A minibinder for a LysM domain-containing protein

The target is a LysM domain-containing protein from Oscillospiraceae, and this sequence may be just one domain of it: MEMVTYTVRPGNTLYAIAQFFGTTVKKIAEANGLSCPYTIYPGQQLVLPIDQIKSPRYYVVRPGDTIVSIADRYGLELENILALNNLEDPNIIYPGQILRLTK

The starting design is a helical minibinder of 64 residues: SAEEERELLKILRPLMREADRTYNKYLESGDEKDEKEVERIKAKMKRIARERGYNFDDLLPFLI

Co-folded model of the target and the binder:
């Protein structure tokens, strides 16, 4: 199980975040000490306990990631990731950025 | 098409919010009926997406 830090964006809900990352609202709430009414706010940092056994279609960039390190982790071709995301500069990615890893 | 996707997202977003509210209720109640209702809403979203030619998981970045 991996612990990923995610910064809440406007309009996000815990349920949608959980579905996107393949975890549950219960696990997120427990990891972050959230209780009723489970309100989250844009800019809030959440720790997401994620079980990533397979290459996800979408991936949230973590601190310290590079396109190369992400490609190596999932056995993907760097060039394909660049093309799927229309990246002009492969060296400019930042934590919280959403990347498409597979078609 | 981009138009079809936008219309689908308009249908799915309220359901995602309903699922969120229902899950929060489940966390407070512990009642399996609330958990089953969340699963019903998820199944409904998956069915609606499938009927329009979409895989629900592919839409998640736009529903988050």

The site centres on the target's helical stretch from L14 to F20, flanked by V25, K26, C36 and Y38 and by R57, Y58 and R100. The binder lays its first helix across Y15 and Y38 and brings its third helix up to F20. All structures and outcomes here come from computer prediction, and none has been tested experimentally. Mutations are always in the binder, and each variant is compared with the incumbent, the best design so far.

We begin with I to L at position 41, which ranks lower. I41, in the second helix, has no steady contact with the target, yet with leucine there is no reliable placement of the binder. The contacts do not explain this.

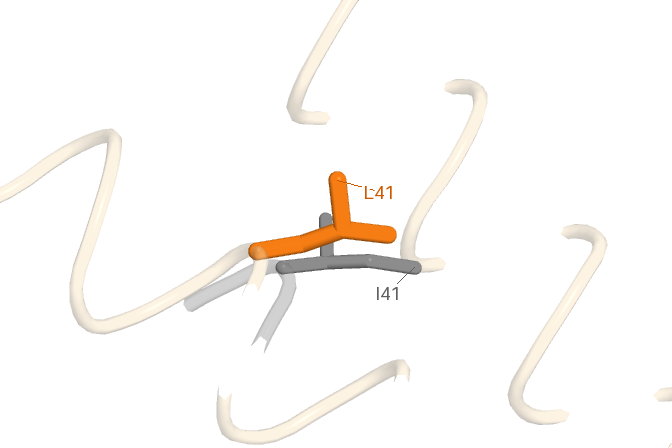
I to L at position 41, with the old side chain gray and the new one orange; target residues, blue in close-ups, are too distant to appear. Only one of the repeated predictions is pictured each time, with dashes for its possible hydrogen bonds; the description keeps to bonds found in a majority of the models.

S to P at position 1 ranks higher and becomes the incumbent. Neither residue holds a steady contact with the target, so the interface offers no reason for the gain.

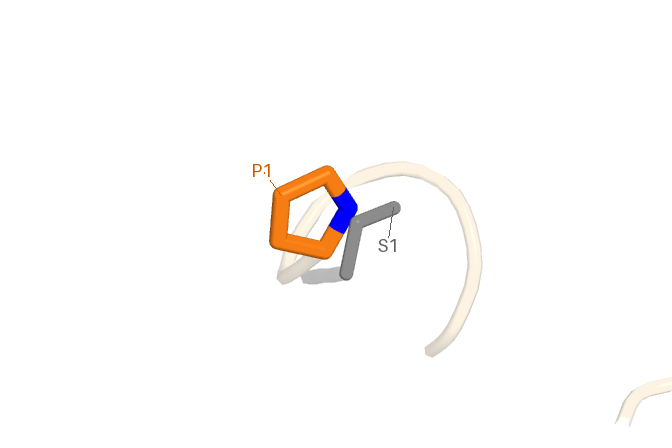
S to P at position 1, with no target residue near enough to draw.

With D to E at position 20 and N to V at position 24, predicted affinity decreases sharply, and the binding mode becomes uncertain. In the incumbent's first helix, D20 rests against the target's T13 and Y15 and hydrogen bonds to the backbone of L14 and Y15, while N24 touches the target's Y38. Glutamate keeps the charge but may overshoot that backbone, though the valine could also be responsible.

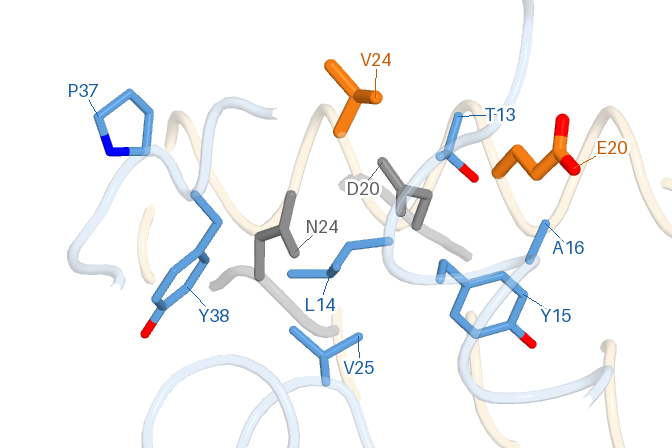
The mutations at positions 20 and 24, beside target T13, L14, Y15 and Y38.

Next come D to E at position 57, L to Y at position 60 and L to Y at position 63, all in the third helix. This variant ranks far lower, with no dependable complex. The binder's D57 had a salt bridge to the target's R57 and a backbone hydrogen bond to Y58. L60 lay against Q19 and F20, and L63 only grazed A16. The tyrosines may be too bulky here.

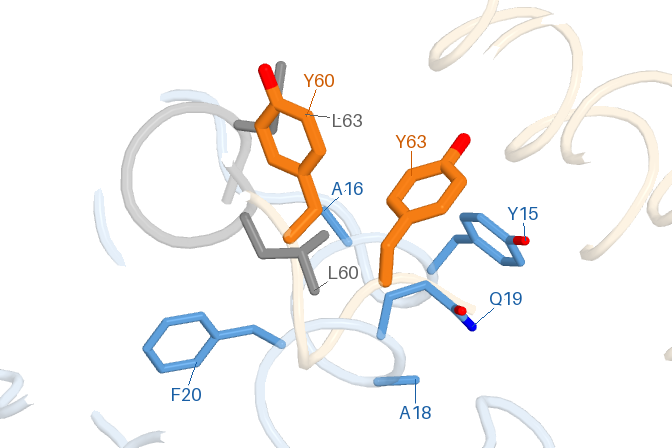
Tyrosines at positions 60 and 63, overlaid on the earlier pose near target A16, Q19 and F20.

Combining D to I at position 20, Y to W at position 23 and P to Q at position 61 brings a large decrease in predicted affinity. Isoleucine cannot make the side-chain hydrogen bonds of D20. Y23 had leaned on the target's Y15 and V25, and P61 on F20 and Y58. With no trustworthy pose to inspect, we cannot separate the effects.

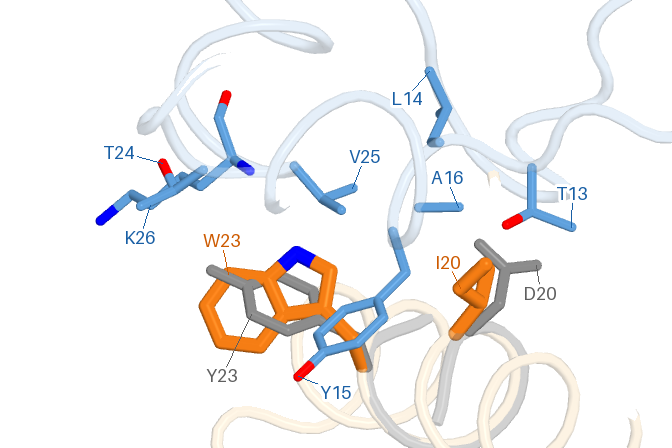
The mutations at positions 20 and 23, overlaid on the earlier pose near target L14, Y15 and V25.

L to I at position 60 with L to E at position 63 ranks much lower, and the docking is unresolved. Isoleucine branches closer to the backbone than leucine and may fit less well against the target's Q19 and F20. The glutamate, meanwhile, puts a charge near the nonpolar A16.

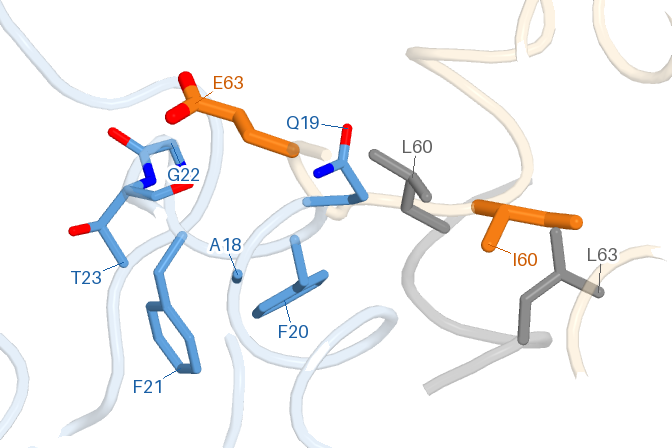
The mutations at positions 60 and 63, overlaid on the earlier pose near target Q19 and F20.

Now take E to I at position 28, V to F at position 38 and I to F at position 64. Predicted affinity decreases steeply, and no convincing arrangement emerges. E28 had touched the target's C36 and hydrogen bonded to Y38, a bond isoleucine cannot supply. The binder's V38 sat against Y15, and I64 against A16, I17 and F20, where aromatic rings might crowd the target.

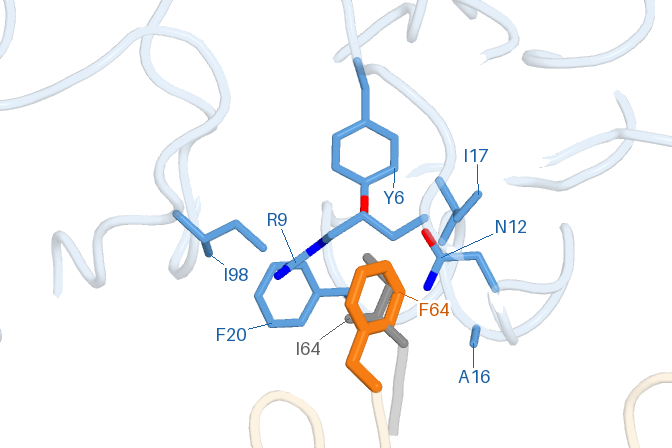
I to F at position 64, among target Y6, A16, I17 and F20.

A variant with L to I at position 27, L to G at position 60 and L to F at position 63 ranks far lower and has no settled pose. L27 had rested on the target's K26 and Y38, and position 63 gains bulk near A16. Glycine removes the side chain that covered Q19 and F20 and tends to weaken helices, making it a plausible contributor.

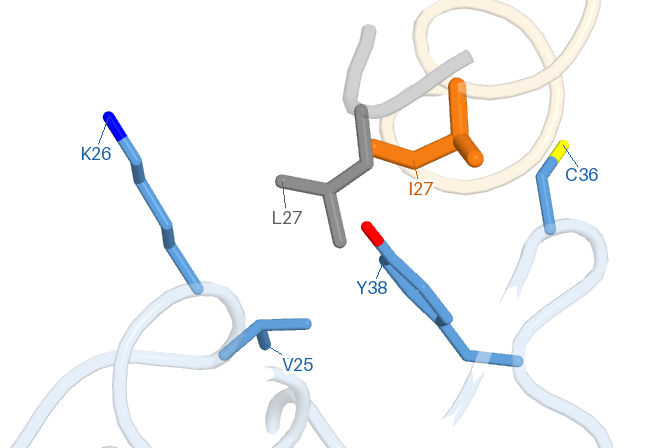
L to I at position 27, near target V25, K26, C36 and Y38.

For N to D at position 55 with P to K at position 61, predicted affinity increases greatly, and both mutations enter the incumbent. N55, in a loop, had no lasting contact, whereas D55 forms a salt bridge with the target's R57. K61 gives up proline's contact with F20, but lies along Y58 and I98 and hydrogen bonds to Y58. Elsewhere, the binder's I64 reaches Y6 and loses its backbone hydrogen bond to N12, and D57 loses its own to Y58. An acid suits this arginine-bearing edge, though either mutation could drive the gain.

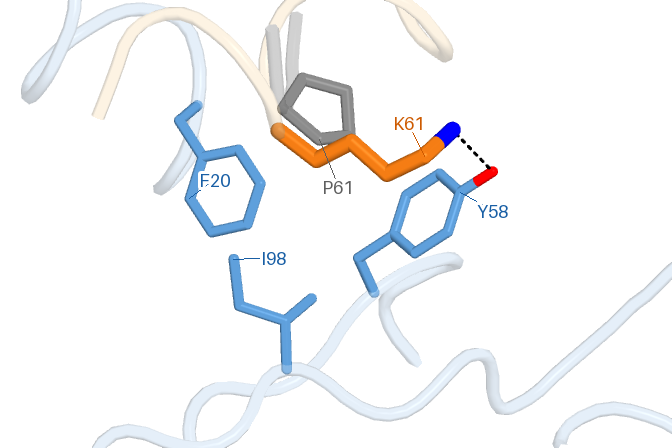
P to K at position 61, with target F20, Y58 and I98.

D to S at position 20 plus L to V at position 60 ranks far below this new incumbent, without a credible binding mode. Both side chains shrink. Serine may fall short of the target's L14 and Y15 backbone, and valine may cover less of Q19 and F20.

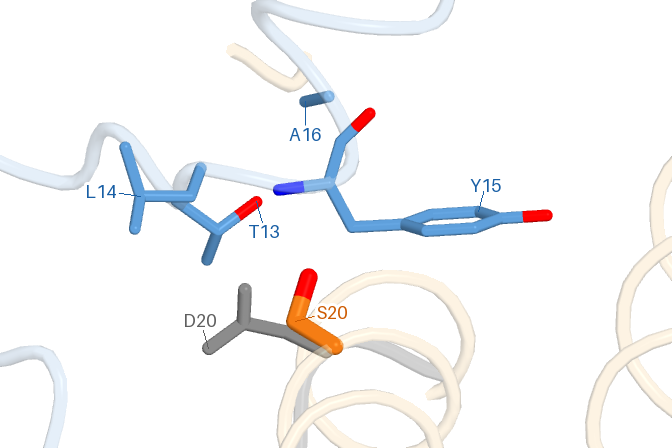
D to S at position 20, overlaid on the earlier pose near target T13, L14 and Y15.

With N to I at position 24, K to P at position 61 and I to V at position 64, predicted affinity decreases. I24 still touches the target's Y38. Proline returns to F20 and stays on Y58, but lacks lysine's hydrogen bond and its contact with I98. V64 keeps I17 and F20 while letting go of Y6 and A16. The result fits a useful role for K61 without isolating it.

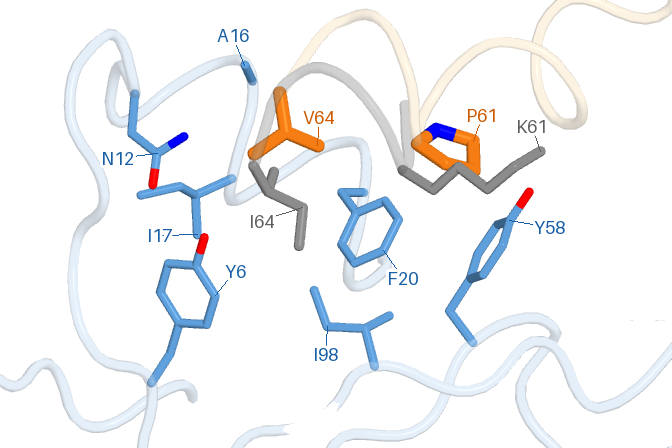
The mutations at positions 61 and 64, near target I17, F20, Y58 and I98.

D to K at position 20 and E to D at position 28 together rank much lower, leaving the binder's placement in doubt. Lysine is poorly suited to the backbone NH groups that D20 probably engages, and the shorter acid at 28 may miss the target's Y38.

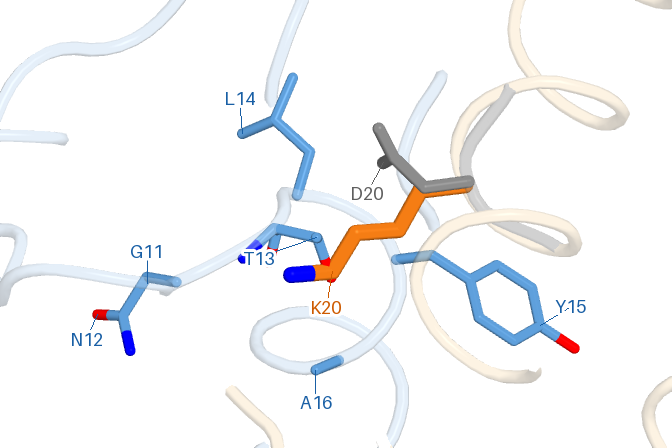
D to K at position 20, overlaid on the earlier pose near target T13, L14 and Y15.

Consider L to F at position 27, D to F at position 58 and I to M at position 64. Predicted affinity decreases by a wide margin. F27 adds the target's A29 to K26 and Y38. M64 loses A16 but makes backbone hydrogen bonds with N12 and T13, and the binder's D57 picks up a salt bridge to R57. However, D58 had salt bridges to the target's R57 and R100 and a hydrogen bond to Y58, and phenylalanine merely brushes all of them. That loss plausibly outweighs the added contacts.

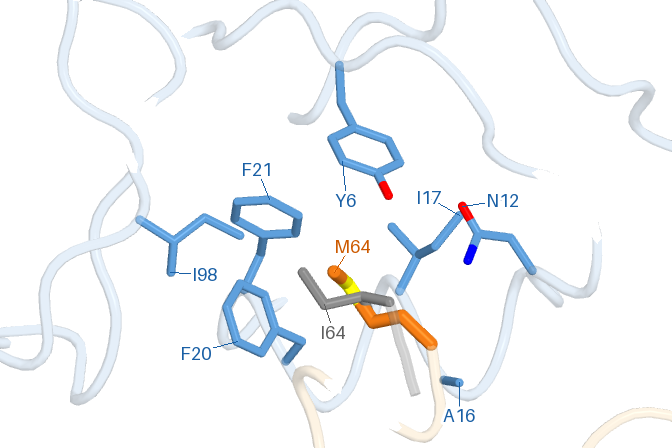
I to M at position 64, near target Y6, N12, I17 and F20.

K to Y at position 61 with L to D at position 63 ranks far lower and yields no clear pose. K61 had contacted the target's Y58 and I98, and L63 had a backbone hydrogen bond to N12. Aspartate retains those backbone atoms, so its charge or weak helix preference may be at fault, as may the rigid ring at 61.

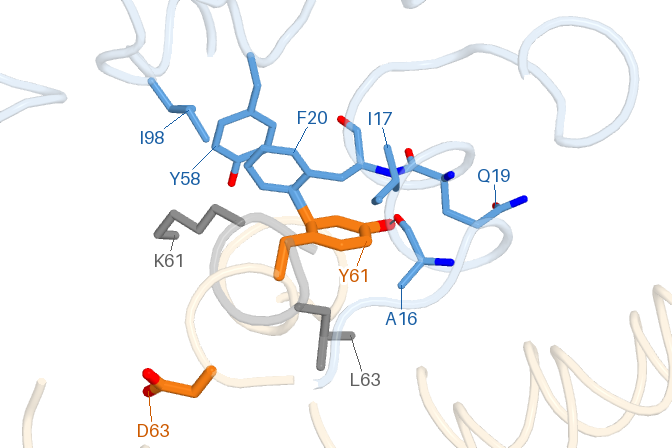
The mutations at positions 61 and 63, near target A16, F20, Y58 and I98.

With Y to E at position 23, L to M at position 63 and I to V at position 64, predicted affinity increases, and this variant becomes the incumbent. E23 lies against the target's Y15 and V25 as tyrosine did, and the binder's L27 now reaches V25 too. M63 keeps the backbone hydrogen bond to N12. V64 again holds I17 and F20 without Y6 and A16, so that trimming appears in both a higher and a lower ranking variant. The contacts single out no cause.

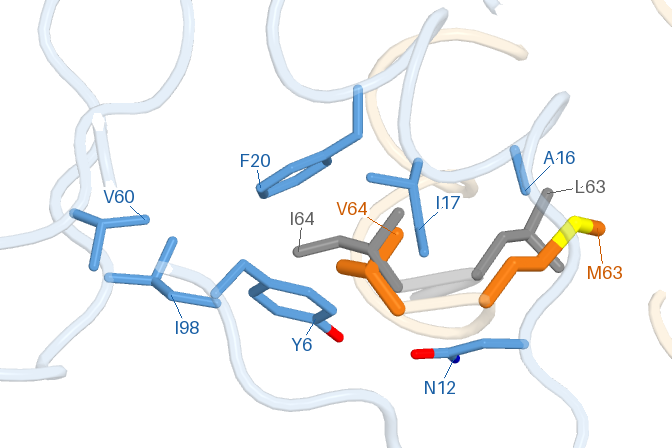
The mutations at positions 63 and 64, near target N12, A16, I17 and F20.

M to F at position 16, A to L at position 19 and L to Y at position 60 rank far lower as a set, with no reliable complex. M16 had lain on the target's Y15 and A16, A19 on Y15, and L60 on Q19 and F20. Each replacement is larger, which suggests crowding against the target's helix.

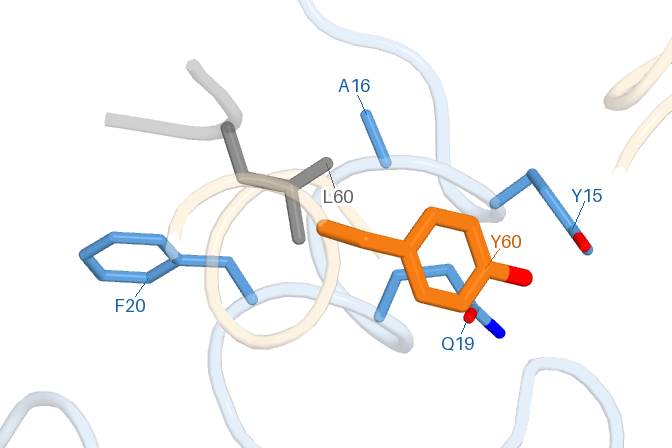
L to Y at position 60, overlaid on the earlier pose near target Y15, A16, Q19 and F20.

The best design overall carries P1, E23, D55, K61, M63 and V64. It ranks far higher than the start, and its interface is predicted with confidence: PAEEERELLKILRPLMREADRTENKYLESGDEKDEKEVERIKAKMKRIARERGYDFDDLLKFMV

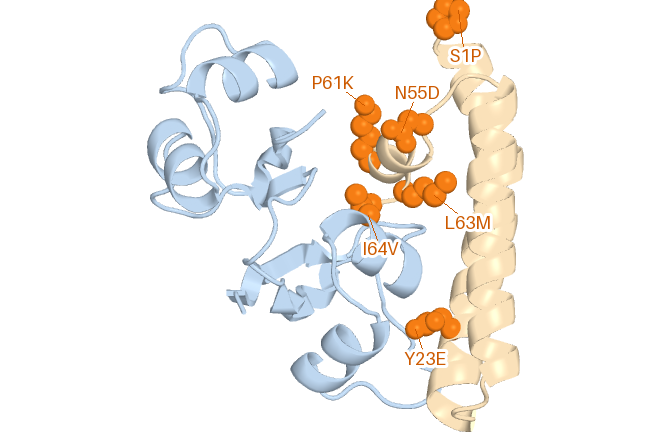
The final complex, with the target pale blue, the binder pale orange and side chains that differ from the start as orange spheres.

What does this target want? The predictions favor aspartate at binder position 20, bonded to the target's L14 and Y15 backbone, and leucine at 60, against Q19 and F20. Every variant that changes either ranks far lower, although each carries other mutations too. Around the target's Y15, they favor keeping M16, A19 and V38, while position 23 accepts glutamate. Near the target's Y38, they favor L27 for nonpolar contact and E28 for a hydrogen bond.

Facing the target's R57 and R100, the predictions favor acids at 55 and 58. Lysine at 61 accompanies the largest gain, though it is not among the final design's steady contacts. They also favor leucine or methionine at 63 and valine or isoleucine at 64, the latter position lying against I17 and F20. The things to avoid, on this mostly combined evidence, are added bulk against the target's central helix, aromatic or acidic residues at 63, and trading a well-placed acid for a hydrophobic side chain.